Scientist: The target is the bacterial endoribonuclease YbeY: MNSETFTITNKTKGALPSVPFAKIKDIAMGKGYSLSLVFIGERRSKKLNGSYRNKNKSTNVLSFTLDKKNGEIFITPAVVKKQTKKFGRNFQNLVAFLFIHGLMHLKGMDHGSTMERAEQKLRKQFGI

The starting binder is a nanobody: DVQLVESGGGLVQPGGSLRLSCAASGRTDTINIMGWFRQAPGKEREFIGAITIFSGVTYYAVSEKGRFTISRDNSKNTLYLQMNSLRPEDTAVYYCAAQRRMGLIVEEENYDYWGQGTLVTVSS

Folding the sequences together gives this model.
């Protein structure tokens, strides 16, 4: 019974993008990993980013490991929408791109060539 | 400047049920995780379960799954622990705790605020 290994919570007024989050999560982390994906506003993002990363500004994605097989990812659609031109991706694609990035951090990867290759492999699998 | 006050402990017979409450007051907007721990006589304090405040998702120690349920009443800033099918080995002081950060939920060191504890005794 693994129906509660992935949850999505939308704390914003906007509609959720049509991204296969559950499938991406299962391939990246395994079906036994419990992930909570939360869409938040800029005020909450700034607060979380300040509290954890000591940065007093909102950001597009934050990842938090809660234990060995539990984690949360927070995505801020308002920030993502402002960054579509910078990344050369439409909103839906950029959300998927950032979600995959967040998953790599939950796997314990730091920025570098290894993480970039892992992200690229997963993105290619989903056409992202 | 966050205060946590547990209540609802007491004496209960084996097989019985008990609901613990934890009232949070003060700067509660700074809290991201609330959890329950317990300490049996002569033992180390152990993790029972936790809830992430913003998402409302609950997490439990494997050994306690199915008997204990964590819930929260956002309007009252109150965390609950519903305990069913109680056994003598559940006898312990039960603590409510809270983190300002989103750290590892099983690690006591990540919890900034603690209640005074409430005693639960499971005995005939």
């Amino acid at each position: 019974m693994n129906s509660e290994t992935f949850t999505i919570t939308n704390k914003t007024k906007g509609a959720l993008p049509s991204v296969p989050f559950a499938k991406i999560k299962d391939i990246a982390m395994g079906k036994g990993y419990s992930l909570s994906l939360v869409f938040i506003g800029e005020r909450r993002s700034k607060k979380l980013n300040g509290s954890y990363r000591n940065k007093n500004k909102s950001t597009n994605v934050l990842s938090f490991t809660l234990d060995k097989k539990n984690g949360e990812i927070f995505i801020t659609p308002a920030v993502v929408k402002k960054q579509t031109k910078k990344f050369g991706r439409n909103f839906q694609n950029l959300v998927a791109f950032l979600f995959i990035h967040g998953l790599m951090h939950l796997k314990g990867m730091d920025h570098g060539s290894t993480m970039e290759r892992a992200e690229q492999k997963l993105r290619k699998q989903f056409g992202i | 400047d966050v205060q946590l006050v547990e209540s609802g402990g007491g004496l209960v017979q084996p097989g019985g049920s008990l609901r613990l409450s934890c009232a949070a007051s003060g700067r509660t907007d700074t809290i991201n995780i609330m959890g329950w721990f317990r300490q049996a006589p002569g033992k180390e304090r152990e993790f029972i379960g936790a809830i992430t405040i913003f998402s409302g998702v609950t997490y439990y120690a494997v050994s306690e799954k199915g008997r204990f349920t964590i819930s929260r009443d956002n309007s009252k800033n109150t965390l609950y622990l519903q305990m069913n099918s109680l056994r003598p080995e559940d006898t312990a002081v039960y603590y409510c705790a809270a983190q300002r950060r989103m750290g590892l939920i099983v690690e006591e060191e990540n919890y900034d605020y603690w209640g005074q504890g409430t005693l639960v005794t499971v005995s005939s």

With residues numbered sequentially along each chain, not by an antibody scheme, how does it sit?

Colleague: Every structure and every effect on binding here comes from computation, not experiment. In the binder's CDR2, Thr52, Ser55 and Tyr59 hydrogen-bond to the target's Glu72, on a strand, while Phe54 lies between the strands and a helix. In CDR3, Met102 rests on target Phe64, Glu72 and Phe74, and Leu104 and Ile105 meet target Leu66. Asp29 in CDR1 forms a salt bridge with target Lys47.

Scientist: The first candidate is F54I. Phe54 touches target Lys11, Val38, Ile40 and Arg44. Does the substitution raise binding?

Colleague: It does, by a large predicted margin, making this the running best. Ile54 keeps a backbone hydrogen bond to target Lys11 and settles against Leu48 and Phe74, while binder Val57 reaches target Thr7. The compact, branched side chain probably fits this hydrophobic patch better than a ring.

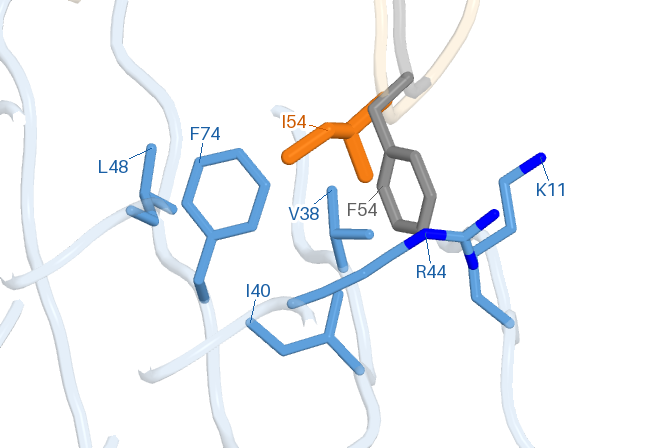
F54I, with the old side chain gray, the new one orange, and target residues including Lys11, Leu48 and Phe74 blue. Throughout, dashed lines are the polar contacts of just the one model drawn; the text counts only contacts that most of the models share.

Scientist: I54E puts a charge where isoleucine meets target Leu48 and Phe74. Does it reduce affinity?

Colleague: Yes, predicted affinity falls. Glu54 forms a salt bridge with target Arg44, which also gains a hydrogen bond with binder Asn32, but contact with target Leu48 disappears. The charge pairing apparently cannot repay the lost hydrophobic packing.

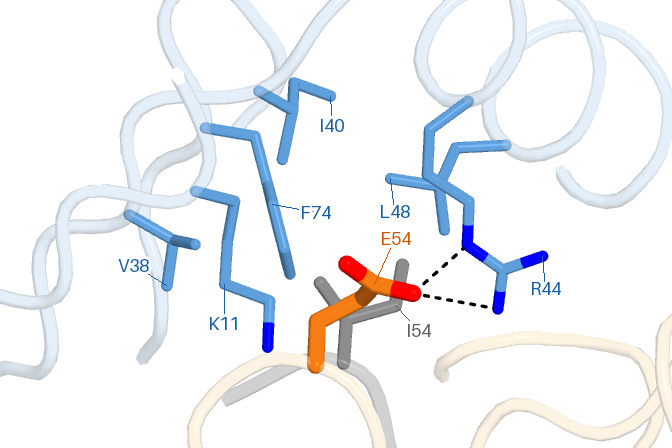
I54E among target Arg44, Leu48 and Phe74.

Scientist: Binder Asn32 only grazes Leu48 and Ser51 on the target's helix. Could N32S cost some grip?

Colleague: Yes, the modelled grip loosens. Ser32 has no stable target contact, although binder Arg101 now engages target Ser51. Serine may be too short to reach the helix.

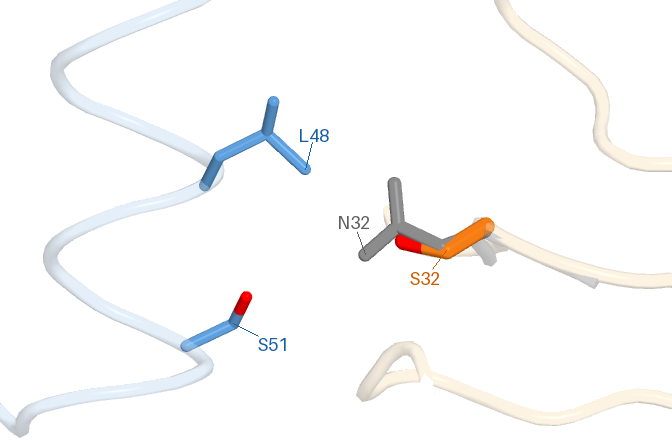
N32S near target Leu48 and Ser51.

Scientist: Binder Ile105 lies against target Leu66, their backbones hydrogen-bonded. Does I105V raise binding?

Colleague: It doesn't; predicted binding drops. Val105 keeps both interactions, but among other shifts, binder Tyr59 loses its hydrogen bond to target Glu72 and binder Val57 leaves target Thr7. A smaller side chain may seat the binder differently.

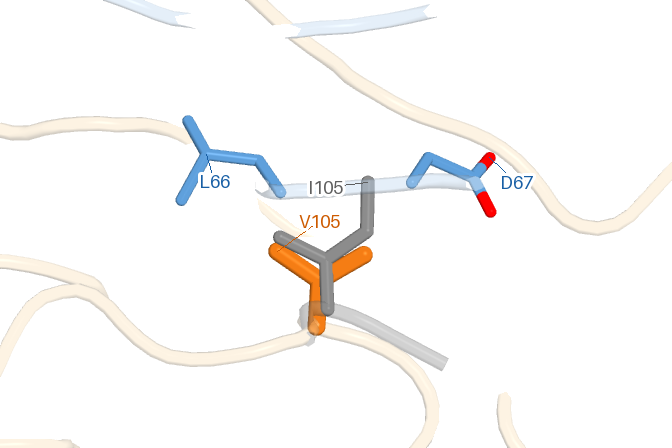
I105V beside target Leu66 and Asp67.

Scientist: Y59F comes with L104Y. Tyr59 touches target Leu66 and Asn70 and bonds to Glu72; Leu104 covers target Thr65 and Leu66. Does the pair reduce affinity?

Colleague: Yes, computed affinity declines. Phe59 retains the packing but lacks the hydroxyl for that bond, and Tyr104 trades target Leu66 for Asp67. Either change could be responsible.

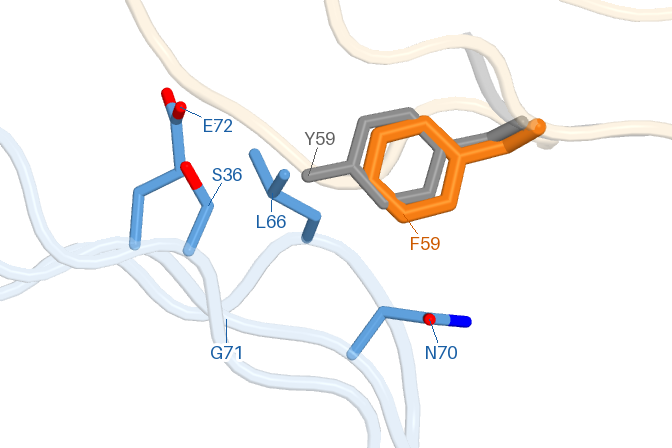
Y59F with target Leu66, Asn70 and Glu72.

Scientist: Binder Ser55 hydrogen-bonds to target Glu72. Could S55N weaken the grip?

Colleague: Yes, the predicted grip loosens greatly. Asn55 keeps that bond, adds one to target Ser36 and touches Thr9 and Val38. However, binder Val57 loses target Thr7, and binder Met102 loses target Glu72. The larger amide may gain its contacts by displacing other parts of the binder.

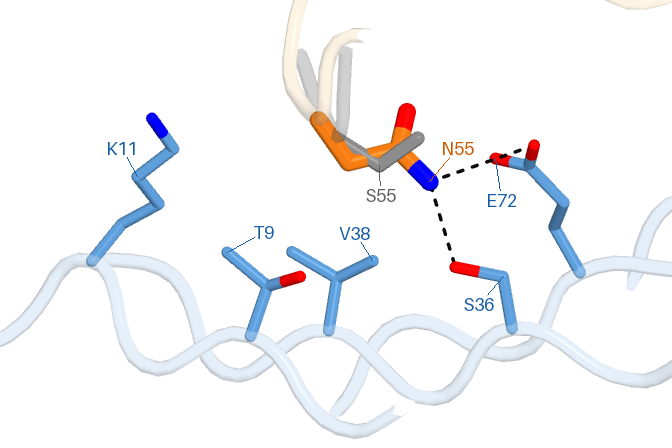
S55N among target Thr9, Ser36, Val38 and Glu72.

Scientist: Does S55D, replacing the same partner of target Glu72, raise binding?

Colleague: It doesn't; predicted binding falls sharply, and Asp55 cannot be placed reliably. Repulsion between carboxylates is plausible, though neutral asparagine also fares badly, so size may matter too.

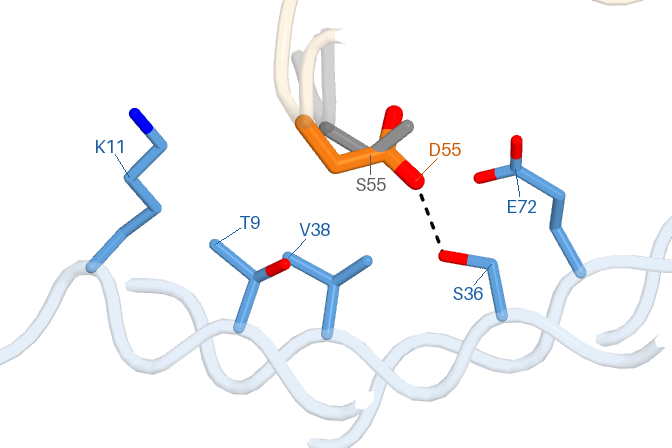
S55D with target Lys11, Ser36 and Glu72.

Scientist: I54Q offers a neutral amide where isoleucine touches target Leu48 and Phe74. Does it reduce affinity?

Colleague: Yes, modelled affinity drops. Gln54 contacts target Arg44 and Phe74 but loses Leu48 and the backbone bond to Lys11. As with glutamate, a polar tip seems ill suited to this patch.

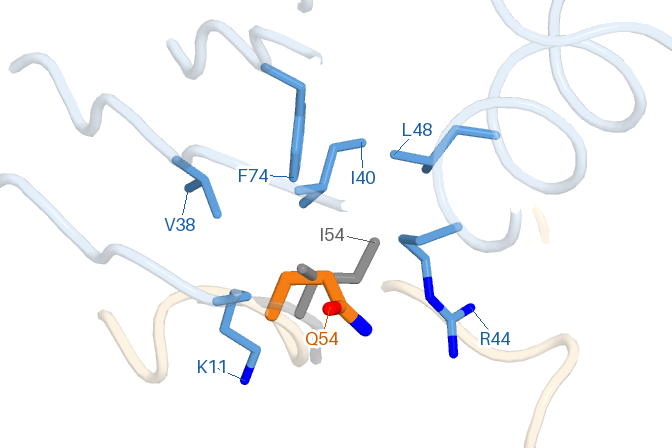
I54Q among target Lys11, Arg44, Leu48 and Phe74.

Scientist: T52H and I105W enlarge the residues lying against target Glu72 and Leu66, respectively. Could they cost some grip?

Colleague: Yes, the expected loss is large. Neither new residue has a dependable placement. Crowding is a reasonable guess, but it cannot be pinned on either ring.

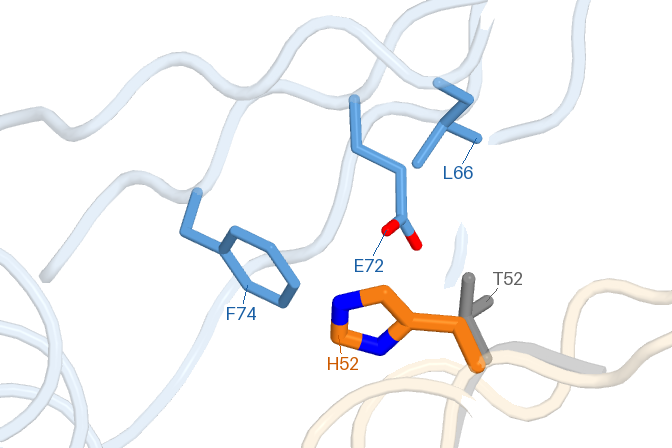
T52H beside target Leu66, Glu72 and Phe74.

Scientist: N32L replaces the asparagine that skims target Leu48 and Ser51. Does it raise binding?

Colleague: It does in the prediction, and joins F54I in the running best. Leu32 rests against target Leu48, probably extending the hydrophobic contact made by binder Ile54. The gain comes even though binder Asp29 loses its salt bridge to target Lys47, holding it through a backbone hydrogen bond.

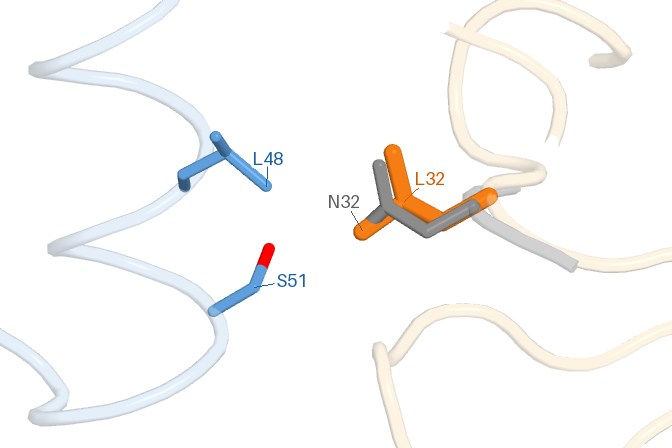
N32L near target Leu48 and Ser51.

Scientist: T52N and S55N replace two hydroxyl partners of target Glu72 with amides. Do they reduce affinity?

Colleague: Yes, predicted affinity falls steeply, with no trustworthy geometry to explain it. S55N is already very costly alone, so this says little about T52N.

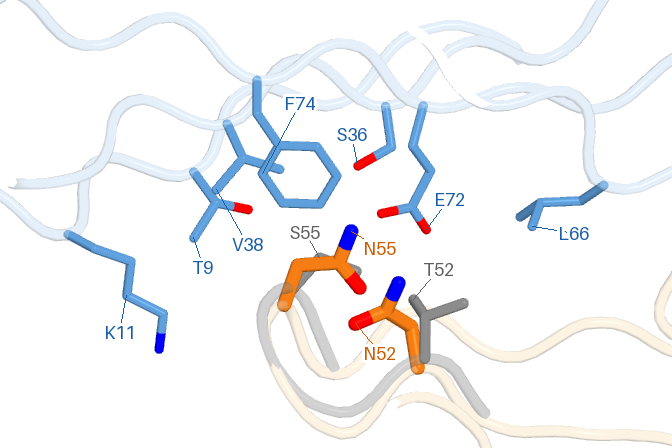
T52N and S55N, laid onto the earlier design's pose, with target Ser36, Leu66 and Glu72.

Scientist: Could I105Q, replacing the isoleucine against target Leu66, loosen the grip?

Colleague: Yes, the computed grip is far weaker. Where Gln105 sits is uncertain, but a flexible polar side chain is presumably a poor partner for leucine.

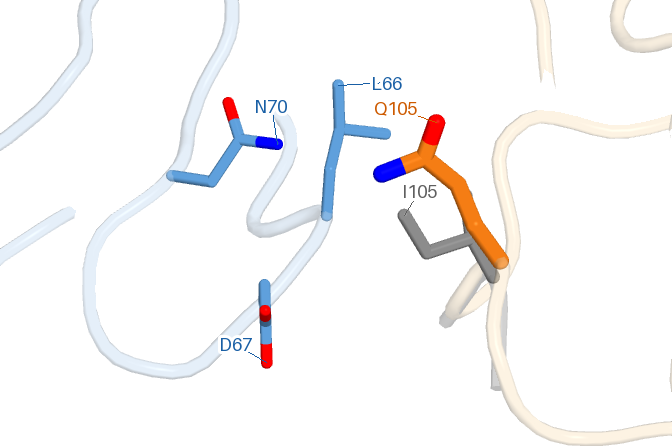
I105Q with target Leu66, Asp67 and Asn70.

Scientist: Take D29G with G103D. Asp29 has its backbone bond to target Lys47, and Gly103 brushes target Thr65 and Leu66. Does this candidate raise binding?

Colleague: It doesn't; predicted binding is much lower. The contacts persist, so they offer no explanation. Glycine allows backbone shapes that other residues resist, and adding or removing one could unsettle either loop.

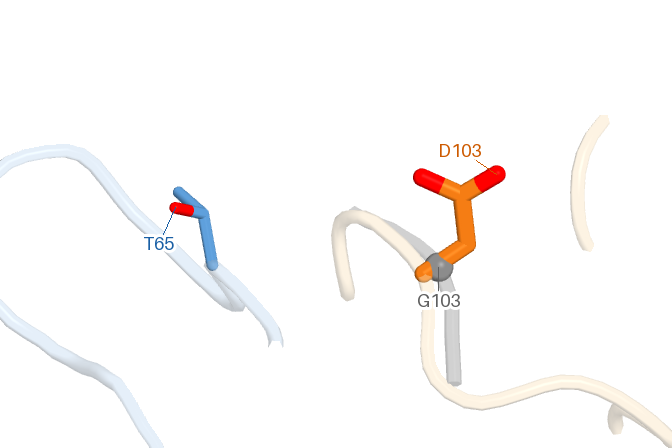
G103D beside target Thr65.

Scientist: R100K comes with V106G. Arg100 grazes target Ser51, and Val106 has no lasting target contact. Do they reduce affinity?

Colleague: No, they raise predicted affinity, and both enter the running best. Lys100 still only grazes target Ser51, and Gly106 gains no partner. The contacts don't explain the improvement, and neither substitution can take sole credit.

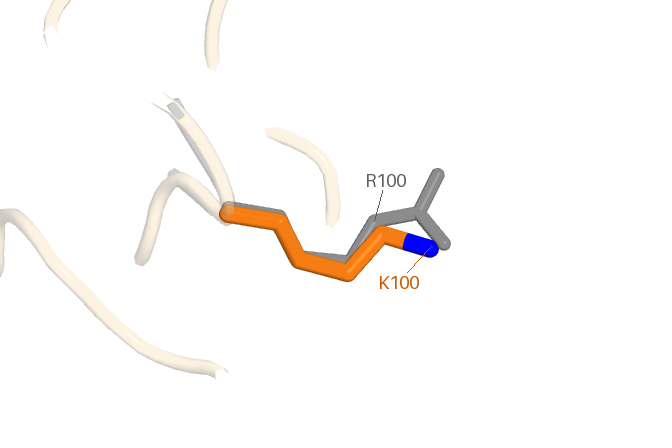
R100K, with no target residue close enough to be drawn.

Scientist: D29Y and G103I add bulk at the backbone bond to target Lys47 and the light contact with target Thr65 and Leu66. Could they cost some grip?

Colleague: Yes, the modelled grip loosens greatly. Those contacts survive, but binder Thr52 loses packing against target Leu66, and binder Ile54 against target Lys11 and Arg44, all present in the running best. One or both substitutions may shift how CDR2 sits.

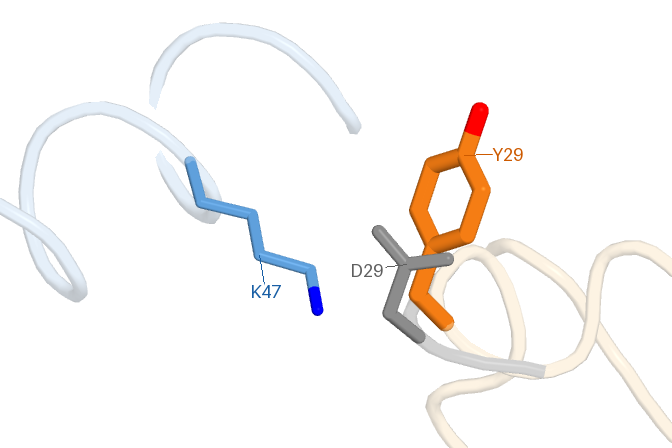
D29Y beside target Lys47.

Scientist: Consider T52V with I105T. Thr52 touches target Leu66 and bonds to Glu72, while Ile105 also holds target Leu66. Do they raise binding?

Colleague: They don't; computed binding declines. Val52 still touches target Glu72 but loses the hydrogen bond and the Leu66 contact. Thr105 keeps its backbone bond and packing, while contacts elsewhere rearrange. The hydroxyl removed at 52 and the one added at 105 could each be costly.

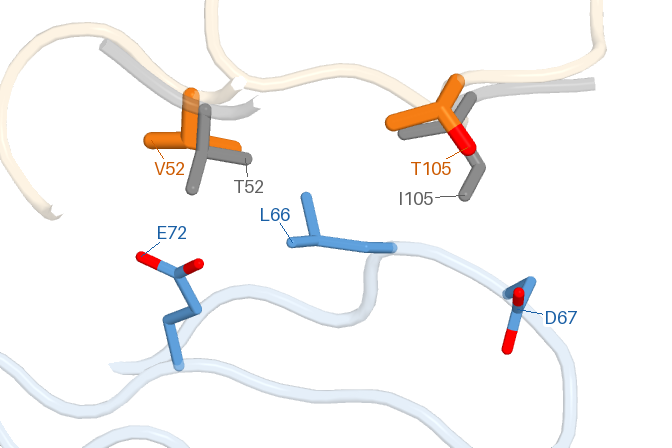
T52V and I105T with target Leu66, Asp67 and Glu72.

Scientist: K100R restores arginine where lysine skims target Ser51, and L104P replaces the leucine on target Thr65 and Leu66. Does the pair reduce affinity?

Colleague: No, predicted affinity stays about level, and the running best stands. Pro104 makes only faint contact with those residues, while binder Arg101 settles against target Ser51. The leucine's packing may be dispensable, or the substitutions may offset each other.

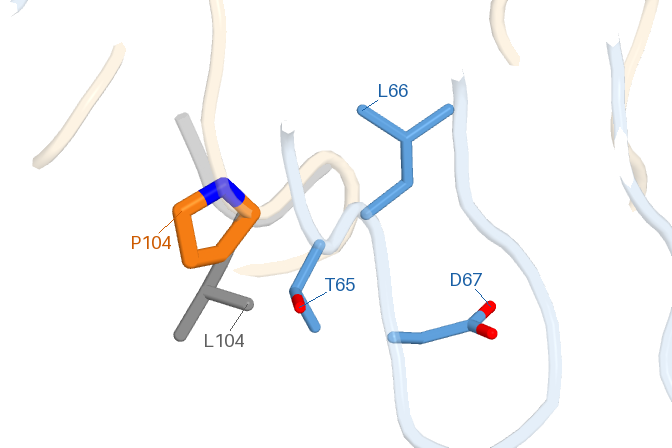
L104P near target Thr65, Leu66 and Asp67.

Scientist: Which design is best overall?

Colleague: The one carrying F54I, N32L, R100K and V106G. It has a confidently modelled interface and is predicted to bind far better than the start: DVQLVESGGGLVQPGGSLRLSCAASGRTDTILIMGWFRQAPGKEREFIGAITIISGVTYYAVSEKGRFTISRDNSKNTLYLQMNSLRPEDTAVYYCAAQKRMGLIGEEENYDYWGQGTLVTVSS

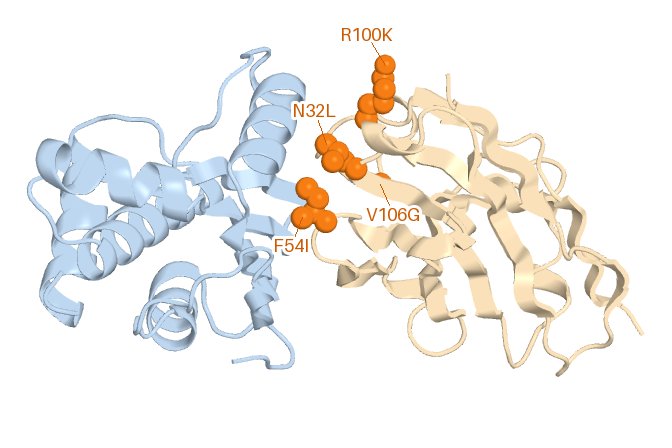
The whole final complex, with the target pale blue, the binder pale orange and side chains that differ from the start as orange spheres.

Scientist: What does this target want from a binder?

Colleague: The predictions favor aliphatic side chains around target Leu48: isoleucine at binder position 54, which also reaches target Phe74, and leucine at 32. Around target Glu72 they favor the hydroxyls of binder Thr52, Ser55 and Tyr59, though only Ser55 is varied alone. At target Leu66 they favor binder Ile105, combining backbone pairing with hydrophobic packing. Binder Met102 covers target Phe64 and Phe74 but is never varied, and binder Lys100 and Gly106 are supported only as a pair.

On the binder, the predictions argue against polar residues or phenylalanine at 54, serine at 32, asparagine or aspartate at 55, valine or glutamine at 105, and replacing Asp29 and Gly103 together. They favor keeping the existing fit over adding a salt bridge or hydrogen bond that disturbs it.